# Antibody design against a PEGA domain-containing protein

The target is a PEGA domain-containing protein from unclassified Caudoviricetes.

Target sequence: MLLQILPNPGGDPETFDLTFNVTDADGAVEGASVTVDNKTCTTGSAGCCTIKGVAKGEQTVVVSKTGYNDYSSSITVSANDTVSVVLTKG

Starting antibody Fv, numbered sequentially along each chain: VH: QVQLVQSGAEVKKPGSSVKVSCKASGGTLNDYTVSWVRQAPGQGLEWMGSIIPSLGTTNYAQKFQGRVTITADESTSTAYMELSSLRSEDTAVYYCARGYDGSMDHWGQGTLVTVSS VL: DIQMTQSPSSVSASVGDRVTITCRASQGKDIFFNWYQQKPGKAPKLLIYADTLLDSGVPSRFSGSGSGTDFTLTISSLQPEDFATYYCQQSSLPLTFGQGTKVEIK

A model of the two together, with the target as the first chain:
């Protein structure tokens, strides 16, 4: 499809909610900062957090916590989903 | 296991100020949002304001803007809430809590502040 | 400011019953709902954060559900230790709480 201007019947861009499950070799990782689409959440005691309203399409997931190697990966966002992330200690 | 330990109960006269402390034991406050929530006798929970100690960023509920000051000392992992111009309706239990993203996953034991003539 | 309305204001139920508490935000997009349990004389305890995520150590009989501005806390099989007041709270600044729902065990 070449460059076109099409009506947007739904108004706002399509977005989805993503839940992140962050673990290491010992289990759940609490306090990890997850950034996607310029939005951030921090994992709770079960190693999970949620970001609402992530734009459809290619997104970069960045996860960090003190004492861990930084994580960066690309995902394709097309539905509400759970994304698993494994961190390694630095 | 982090515990949030608050300063003891206080009895204050109208027009005075109170400063309540909240110290983390077995953990830190520095990477969290620290919130202050009060509860008047027989009433619900009321958010007063929050600080992110590592950033120094504060947010206050409109009701308390101008009367509340929330501070933190990173070196001691202690947050403080000072409420000025006290009135009898400020009689309440004052809680500190820490958490992420607007949630409060650890709470202090509460500090009763009684305002009476 | 986002006003939070809980329903019902109180409920009396038997051990083993399913208890449902609803919470409605007056407005907001992509806001998160948190749920707390408070027993007399004690500080509140986080049960559920980010709408549906259980805090560590919270029994699986507690669950959160909902979308938009309407959210629900469910206790699937009420236990004697679940006698408490429950508060919802929305995560957008300024933070606001529902007025509370008192659950009484018969």

All structures and outcomes here are computed predictions, not laboratory measurements.

## Trial 1

Q: What happens on changing heavy aspartate 105 to serine, in CDR-H3?

A: Predicted affinity increases, and this variant becomes the current lead. The aspartate sits near the target's Glu30, another negative charge. Neutral serine makes no lasting target contact, so the benefit probably comes from relieving repulsion.

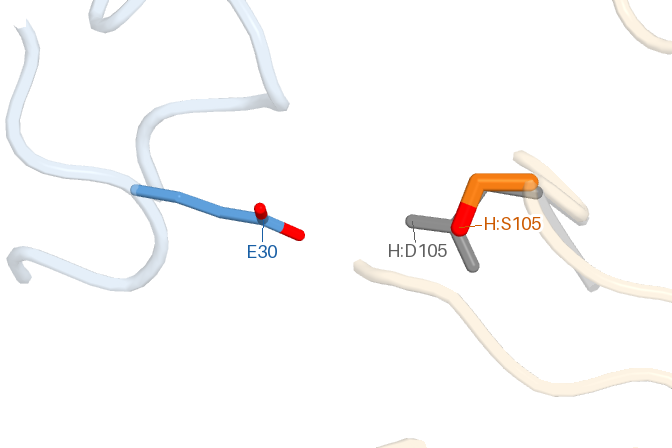
Heavy aspartate 105 to serine beside target Glu30, with the old side chain gray, the new one orange and target residues blue. Each close-up shows one of several predicted models, with close polar atoms joined by dashes; a bond that most other predictions lack is treated as absent in the text.

## Trial 2

Q: How does light tyrosine 49 to glutamine, a framework replacement, fare?

A: It underperforms the current lead in silico. Tyrosine rests against target Gly44 and hydrogen-bonds to the backbone of target Cys48, whereas glutamine only grazes Cys48. A flexible amide seems a poor substitute for a ring that can cover the exposed backbone at a glycine.

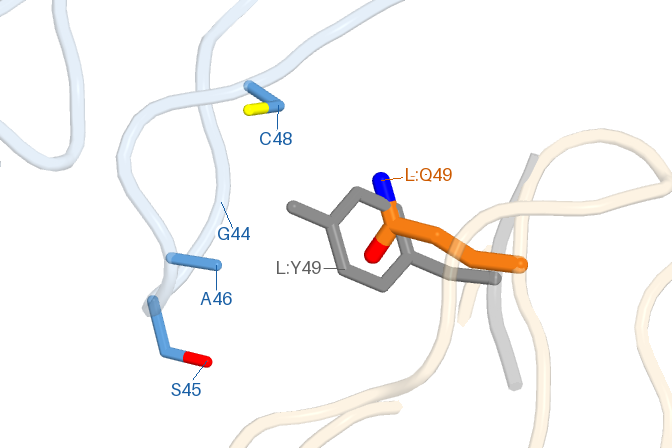
Light tyrosine 49 to glutamine, with target Gly44, Ser45, Ala46 and Cys48.

## Trial 3

Q: What follows from light leucine 53 to asparagine, in CDR-L2?

A: A large predicted loss. Leucine nestles against target Cys48 and Cys49, and asparagine trades that for a hydrogen bond to target Thr50. The new bond apparently cannot repay the lost hydrophobic contact.

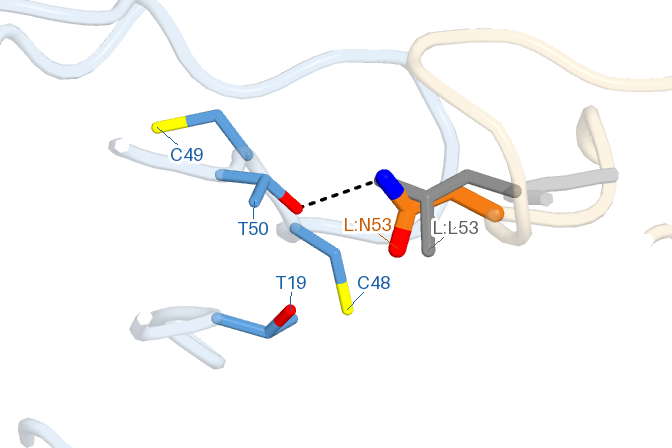
Light leucine 53 to asparagine, with target Thr19, Cys48, Cys49 and Thr50.

## Trial 4

Q: What does heavy aspartate 101 to phenylalanine do in CDR-H3?

A: It is predicted to destabilize the complex severely. Aspartate lies against target Cys41 and hydrogen-bonds to the backbone of target Thr42. Phenylalanine's bulky ring cannot make that bond, a plausible cause, although the variant has no reliable modelled pose to inspect.

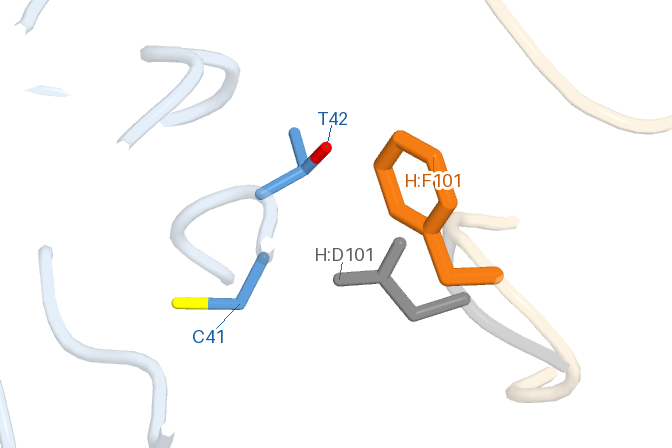
Heavy aspartate 101 to phenylalanine, laid onto the earlier design's pose, with target Cys41 and Thr42.

## Trial 5

Q: What is the effect of light phenylalanine 32 to leucine, in CDR-L1?

A: The variant outperforms the current lead in silico and takes its place. Both side chains press against target Thr50 and Lys52, so the contacts do not explain the difference. The smaller leucine may simply fit more comfortably.

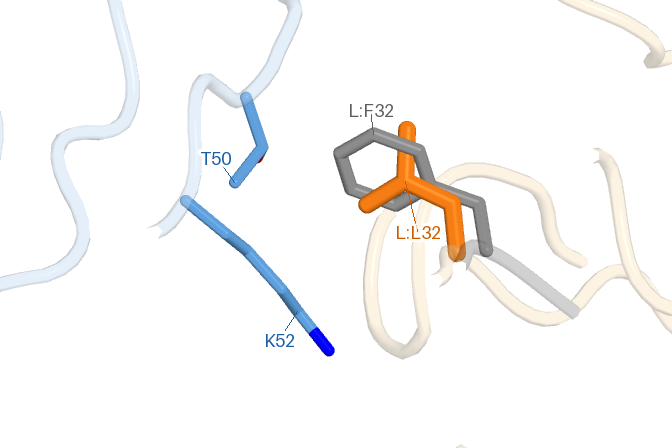
Light phenylalanine 32 to leucine, with target Thr50 and Lys52.

## Trial 6

Q: How does light aspartate 51 to arginine, in CDR-L2, compare?

A: Predicted affinity decreases sharply. Aspartate forms a salt bridge with target Lys52, while the arginine variant cannot be placed with confidence. Reversing the charge likely turns attraction into repulsion.

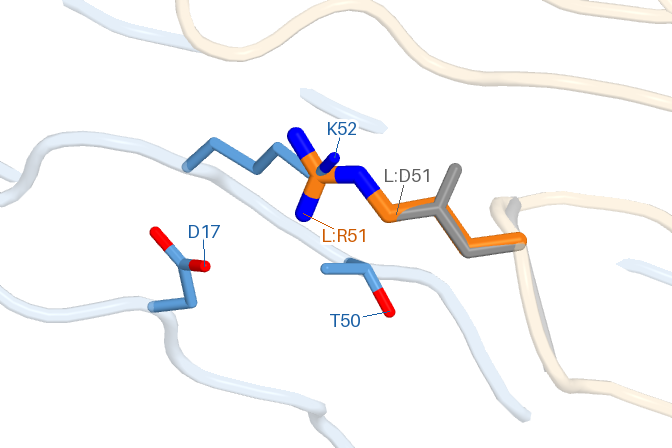
Light aspartate 51 to arginine, laid onto the earlier design's pose, with target Asp17, Thr50 and Lys52.

## Trial 7

Q: What comes of pairing heavy aspartate 101 to lysine with light aspartate 30 to tryptophan?

A: The pair underperforms in silico by a wide margin. In the current lead, heavy Asp101 touches target Cys41 and Thr42 and bonds to the latter's backbone. Light Asp30, in CDR-L1, leans on target Lys52 near the like-charged target Asp17. No dependable pose emerges, and the blame cannot be divided, so any benefit from removing that repulsion stays hidden.

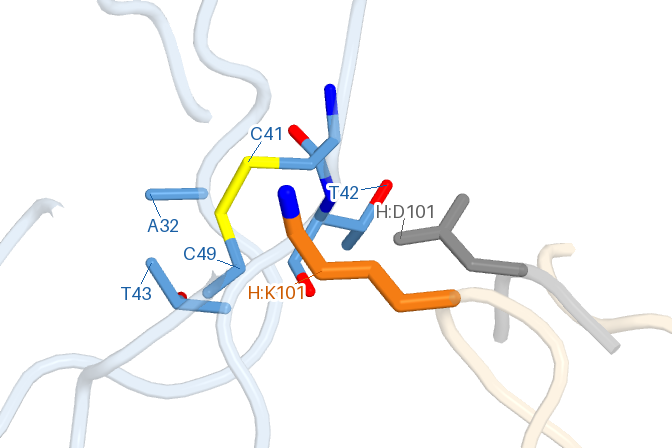
Heavy aspartate 101 to lysine, laid onto the earlier design's pose, with target Ala32, Cys41, Thr42, Thr43 and Cys49.

## Trial 8

Q: What about light leucine 32 to methionine together with light aspartate 55 to tryptophan?

A: Together they bring a large predicted loss. Methionine keeps leucine's contacts with target Thr50 and Lys52. In CDR-L2, tryptophan gives up aspartate's hydrogen bond to target Ser45 and instead lies against target Gly44 and Ser45. The missing bond is a reasonable suspect, but neither replacement is tested alone.

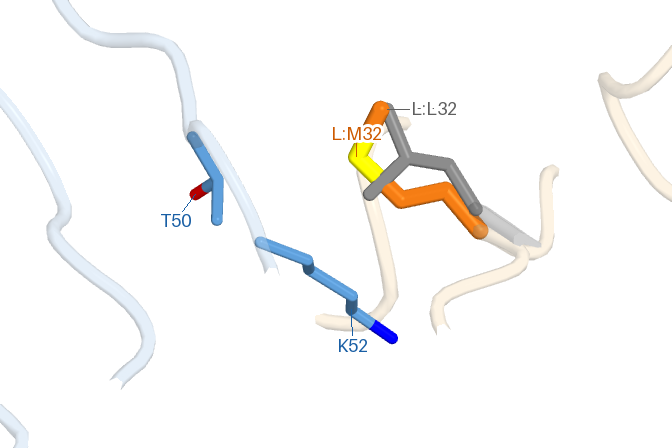
Light leucine 32 to methionine, with target Thr50 and Lys52.

## Trial 9

Q: What results from heavy threonine 33 to aspartate plus light serine 56 to lysine?

A: The combination is predicted to stabilize the complex and becomes the current lead. Heavy position 33, in CDR-H1, has no persistent target contact before or after. Light position 56, in CDR-L2, bonds to target Ser45 through its own backbone, which lysine preserves. These contacts leave the gain unexplained, and neither replacement can take sole credit.

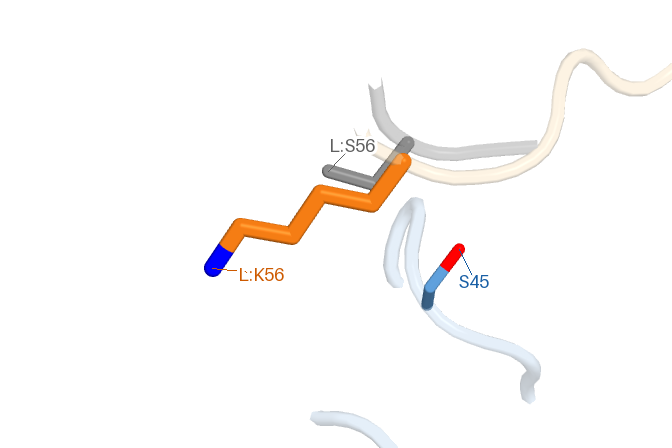
Light serine 56 to lysine, with target Ser45.

## Trial 10

Q: How do light isoleucine 31 to tyrosine and light aspartate 51 to tyrosine fare together?

A: Predicted affinity decreases steeply. Both original residues hold target Lys52, light Ile31 (CDR-L1) by a backbone hydrogen bond and light Asp51 by its salt bridge. The variant's placement is uncertain. Losing the acid could account for this, as in trial 6, though the ring at position 31 may contribute.

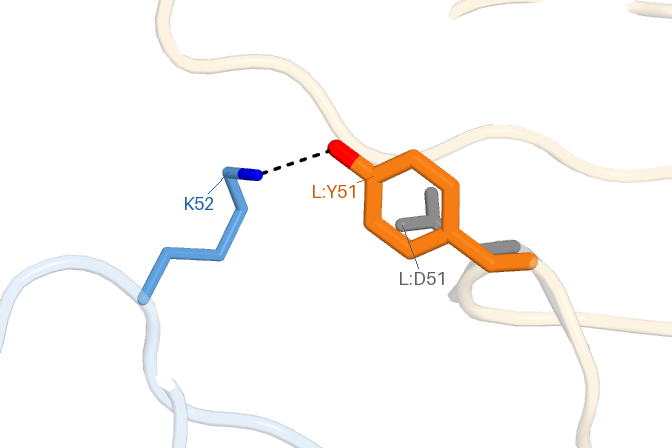
Light aspartate 51 to tyrosine, with target Lys52.

## Trial 11

Q: What happens with heavy aspartate 101 to asparagine?

A: The predicted loss is large. Asparagine keeps both the contact with target Cys41 and the bond to target Thr42's backbone. Elsewhere, heavy Tyr100 gains contact with target Glu30, but light Tyr49 loses its bond to target Gly44's backbone and its packing against Gly44 and Cys48. Phenylalanine, lysine and asparagine all remove the negative charge, suggesting that it matters, perhaps by strengthening the hydrogen bond or positioning the loop.

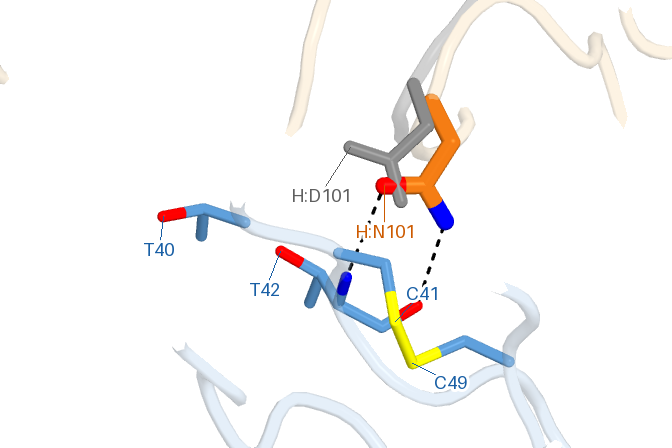
Heavy aspartate 101 to asparagine, with target Thr40, Cys41, Thr42 and Cys49.

## Trial 12

Q: What does light tyrosine 49 to valine do?

A: It is predicted to destabilize the complex. In the current lead, tyrosine covers target Gly44 and Cys48 and hydrogen-bonds to both backbones. Valine maintains no target contact. Taken with glutamine, this suggests the position needs both the ring and its hydroxyl.

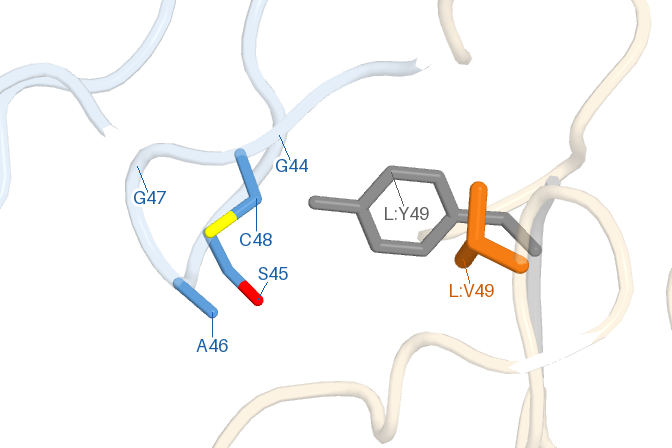
Light tyrosine 49 to valine, with target Gly44, Ser45, Ala46, Gly47 and Cys48.

## Trial 13

Q: What is the effect of changing light leucine 32 to phenylalanine, the starting residue?

A: The variant underperforms in silico, consistent with trial 5. Contacts with target Thr50 and Lys52 persist, but a salt bridge between light Lys29 and target Asp12 disappears. The larger ring may nudge CDR-L1 out of position.

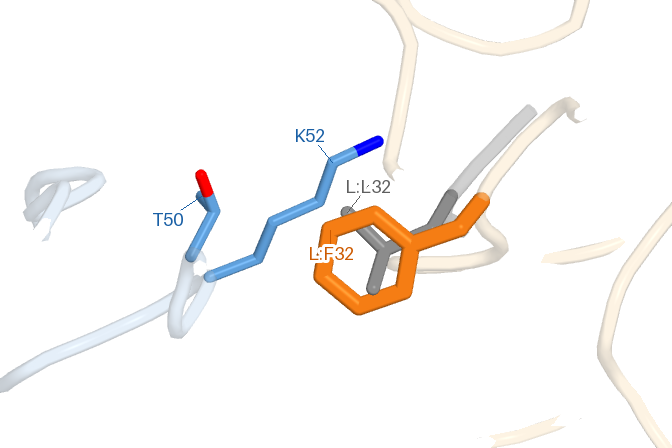
Light leucine 32 to phenylalanine, with target Thr50 and Lys52.

## Trial 14

Q: What if light leucine 32 to phenylalanine is combined with light lysine 56 to serine?

A: Predicted affinity decreases. Phenylalanine still meets target Thr50 and Lys52, while serine retains the backbone bond to target Ser45 and adds some packing there. These contacts offer no explanation. Since phenylalanine alone already brings a predicted loss, the value of light Lys56 remains unsettled.

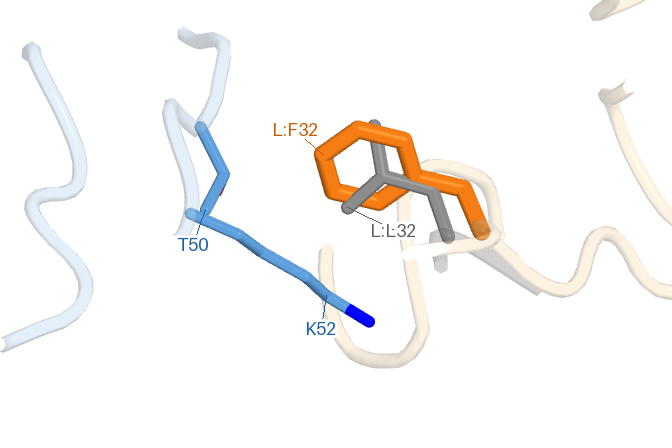
Light leucine 32 to phenylalanine, with target Thr50 and Lys52.

## Trial 15

Q: How does heavy tyrosine 100 to tryptophan, in CDR-H3, compare?

A: It gives a predicted loss. Tyrosine sits against target Gly31 and Thr42, and tryptophan extends that footprint to target Glu30. However, light Leu32 loses touch with target Thr50, so the bigger ring may shift how the whole antibody sits.

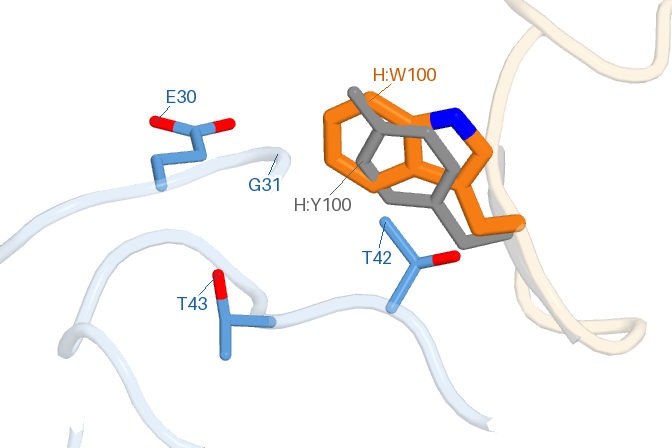
Heavy tyrosine 100 to tryptophan, with target Glu30, Gly31, Thr42 and Thr43.

## Trial 16

Q: What follows from light leucine 53 to serine?

A: Serine underperforms in silico. It only brushes target Cys48, where leucine covers both Cys48 and Cys49. As with asparagine, a polar side chain seems ill suited to this cysteine patch.

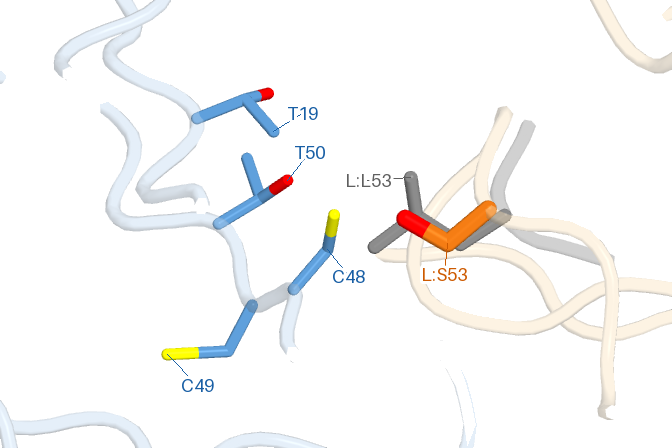
Light leucine 53 to serine, with target Thr19, Cys48, Cys49 and Thr50.

## What the predictions favor

The best design is the lead from trial 9. It carries heavy threonine 33 to aspartate, heavy aspartate 105 to serine, light phenylalanine 32 to leucine and light serine 56 to lysine. It far outperforms the starting design in silico, with a confidently modelled interface.

Final sequence: VH: QVQLVQSGAEVKKPGSSVKVSCKASGGTLNDYDVSWVRQAPGQGLEWMGSIIPSLGTTNYAQKFQGRVTITADESTSTAYMELSSLRSEDTAVYYCARGYDGSMSHWGQGTLVTVSS VL: DIQMTQSPSSVSASVGDRVTITCRASQGKDILFNWYQQKPGKAPKLLIYADTLLDKGVPSRFSGSGSGTDFTLTISSLQPEDFATYYCQQSSLPLTFGQGTKVEIK

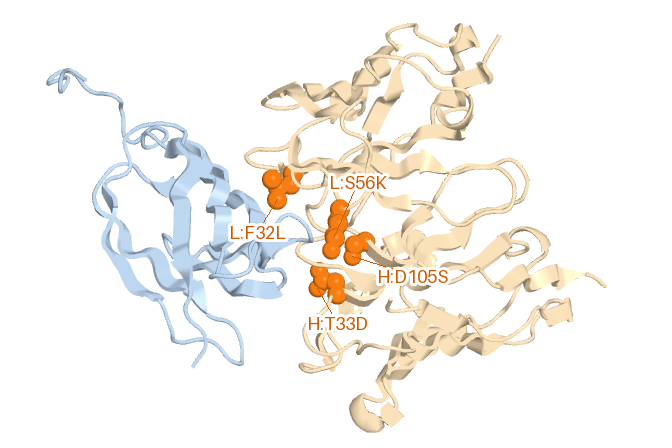
The whole final complex, with the target pale blue, the antibody pale orange and side chains that differ from the start as orange spheres.

On the heavy chain, the predictions favor Asp101 against the target's Cys41–Thr42 strand, Tyr100 over target Gly31 and Thr42, and a neutral serine at 105 in place of the acid near target Glu30.

On the light chain, they favor Tyr49 reaching the backbone of target Gly44 and Cys48, hydrophobic Leu53 on target Cys48 and Cys49, acidic Asp51 paired with target Lys52, and compact Leu32 beside target Thr50 and Lys52. Light Asp55's bond to target Ser45 and light Lys29's salt bridge to target Asp12 look worth keeping, though neither is tested in isolation.

The models argue against removing the charge at heavy 101 or light 51, putting polar side chains at light 53, shrinking light 49, or enlarging heavy 100 or light 32. An extra contact seems to help little here when it costs an established one.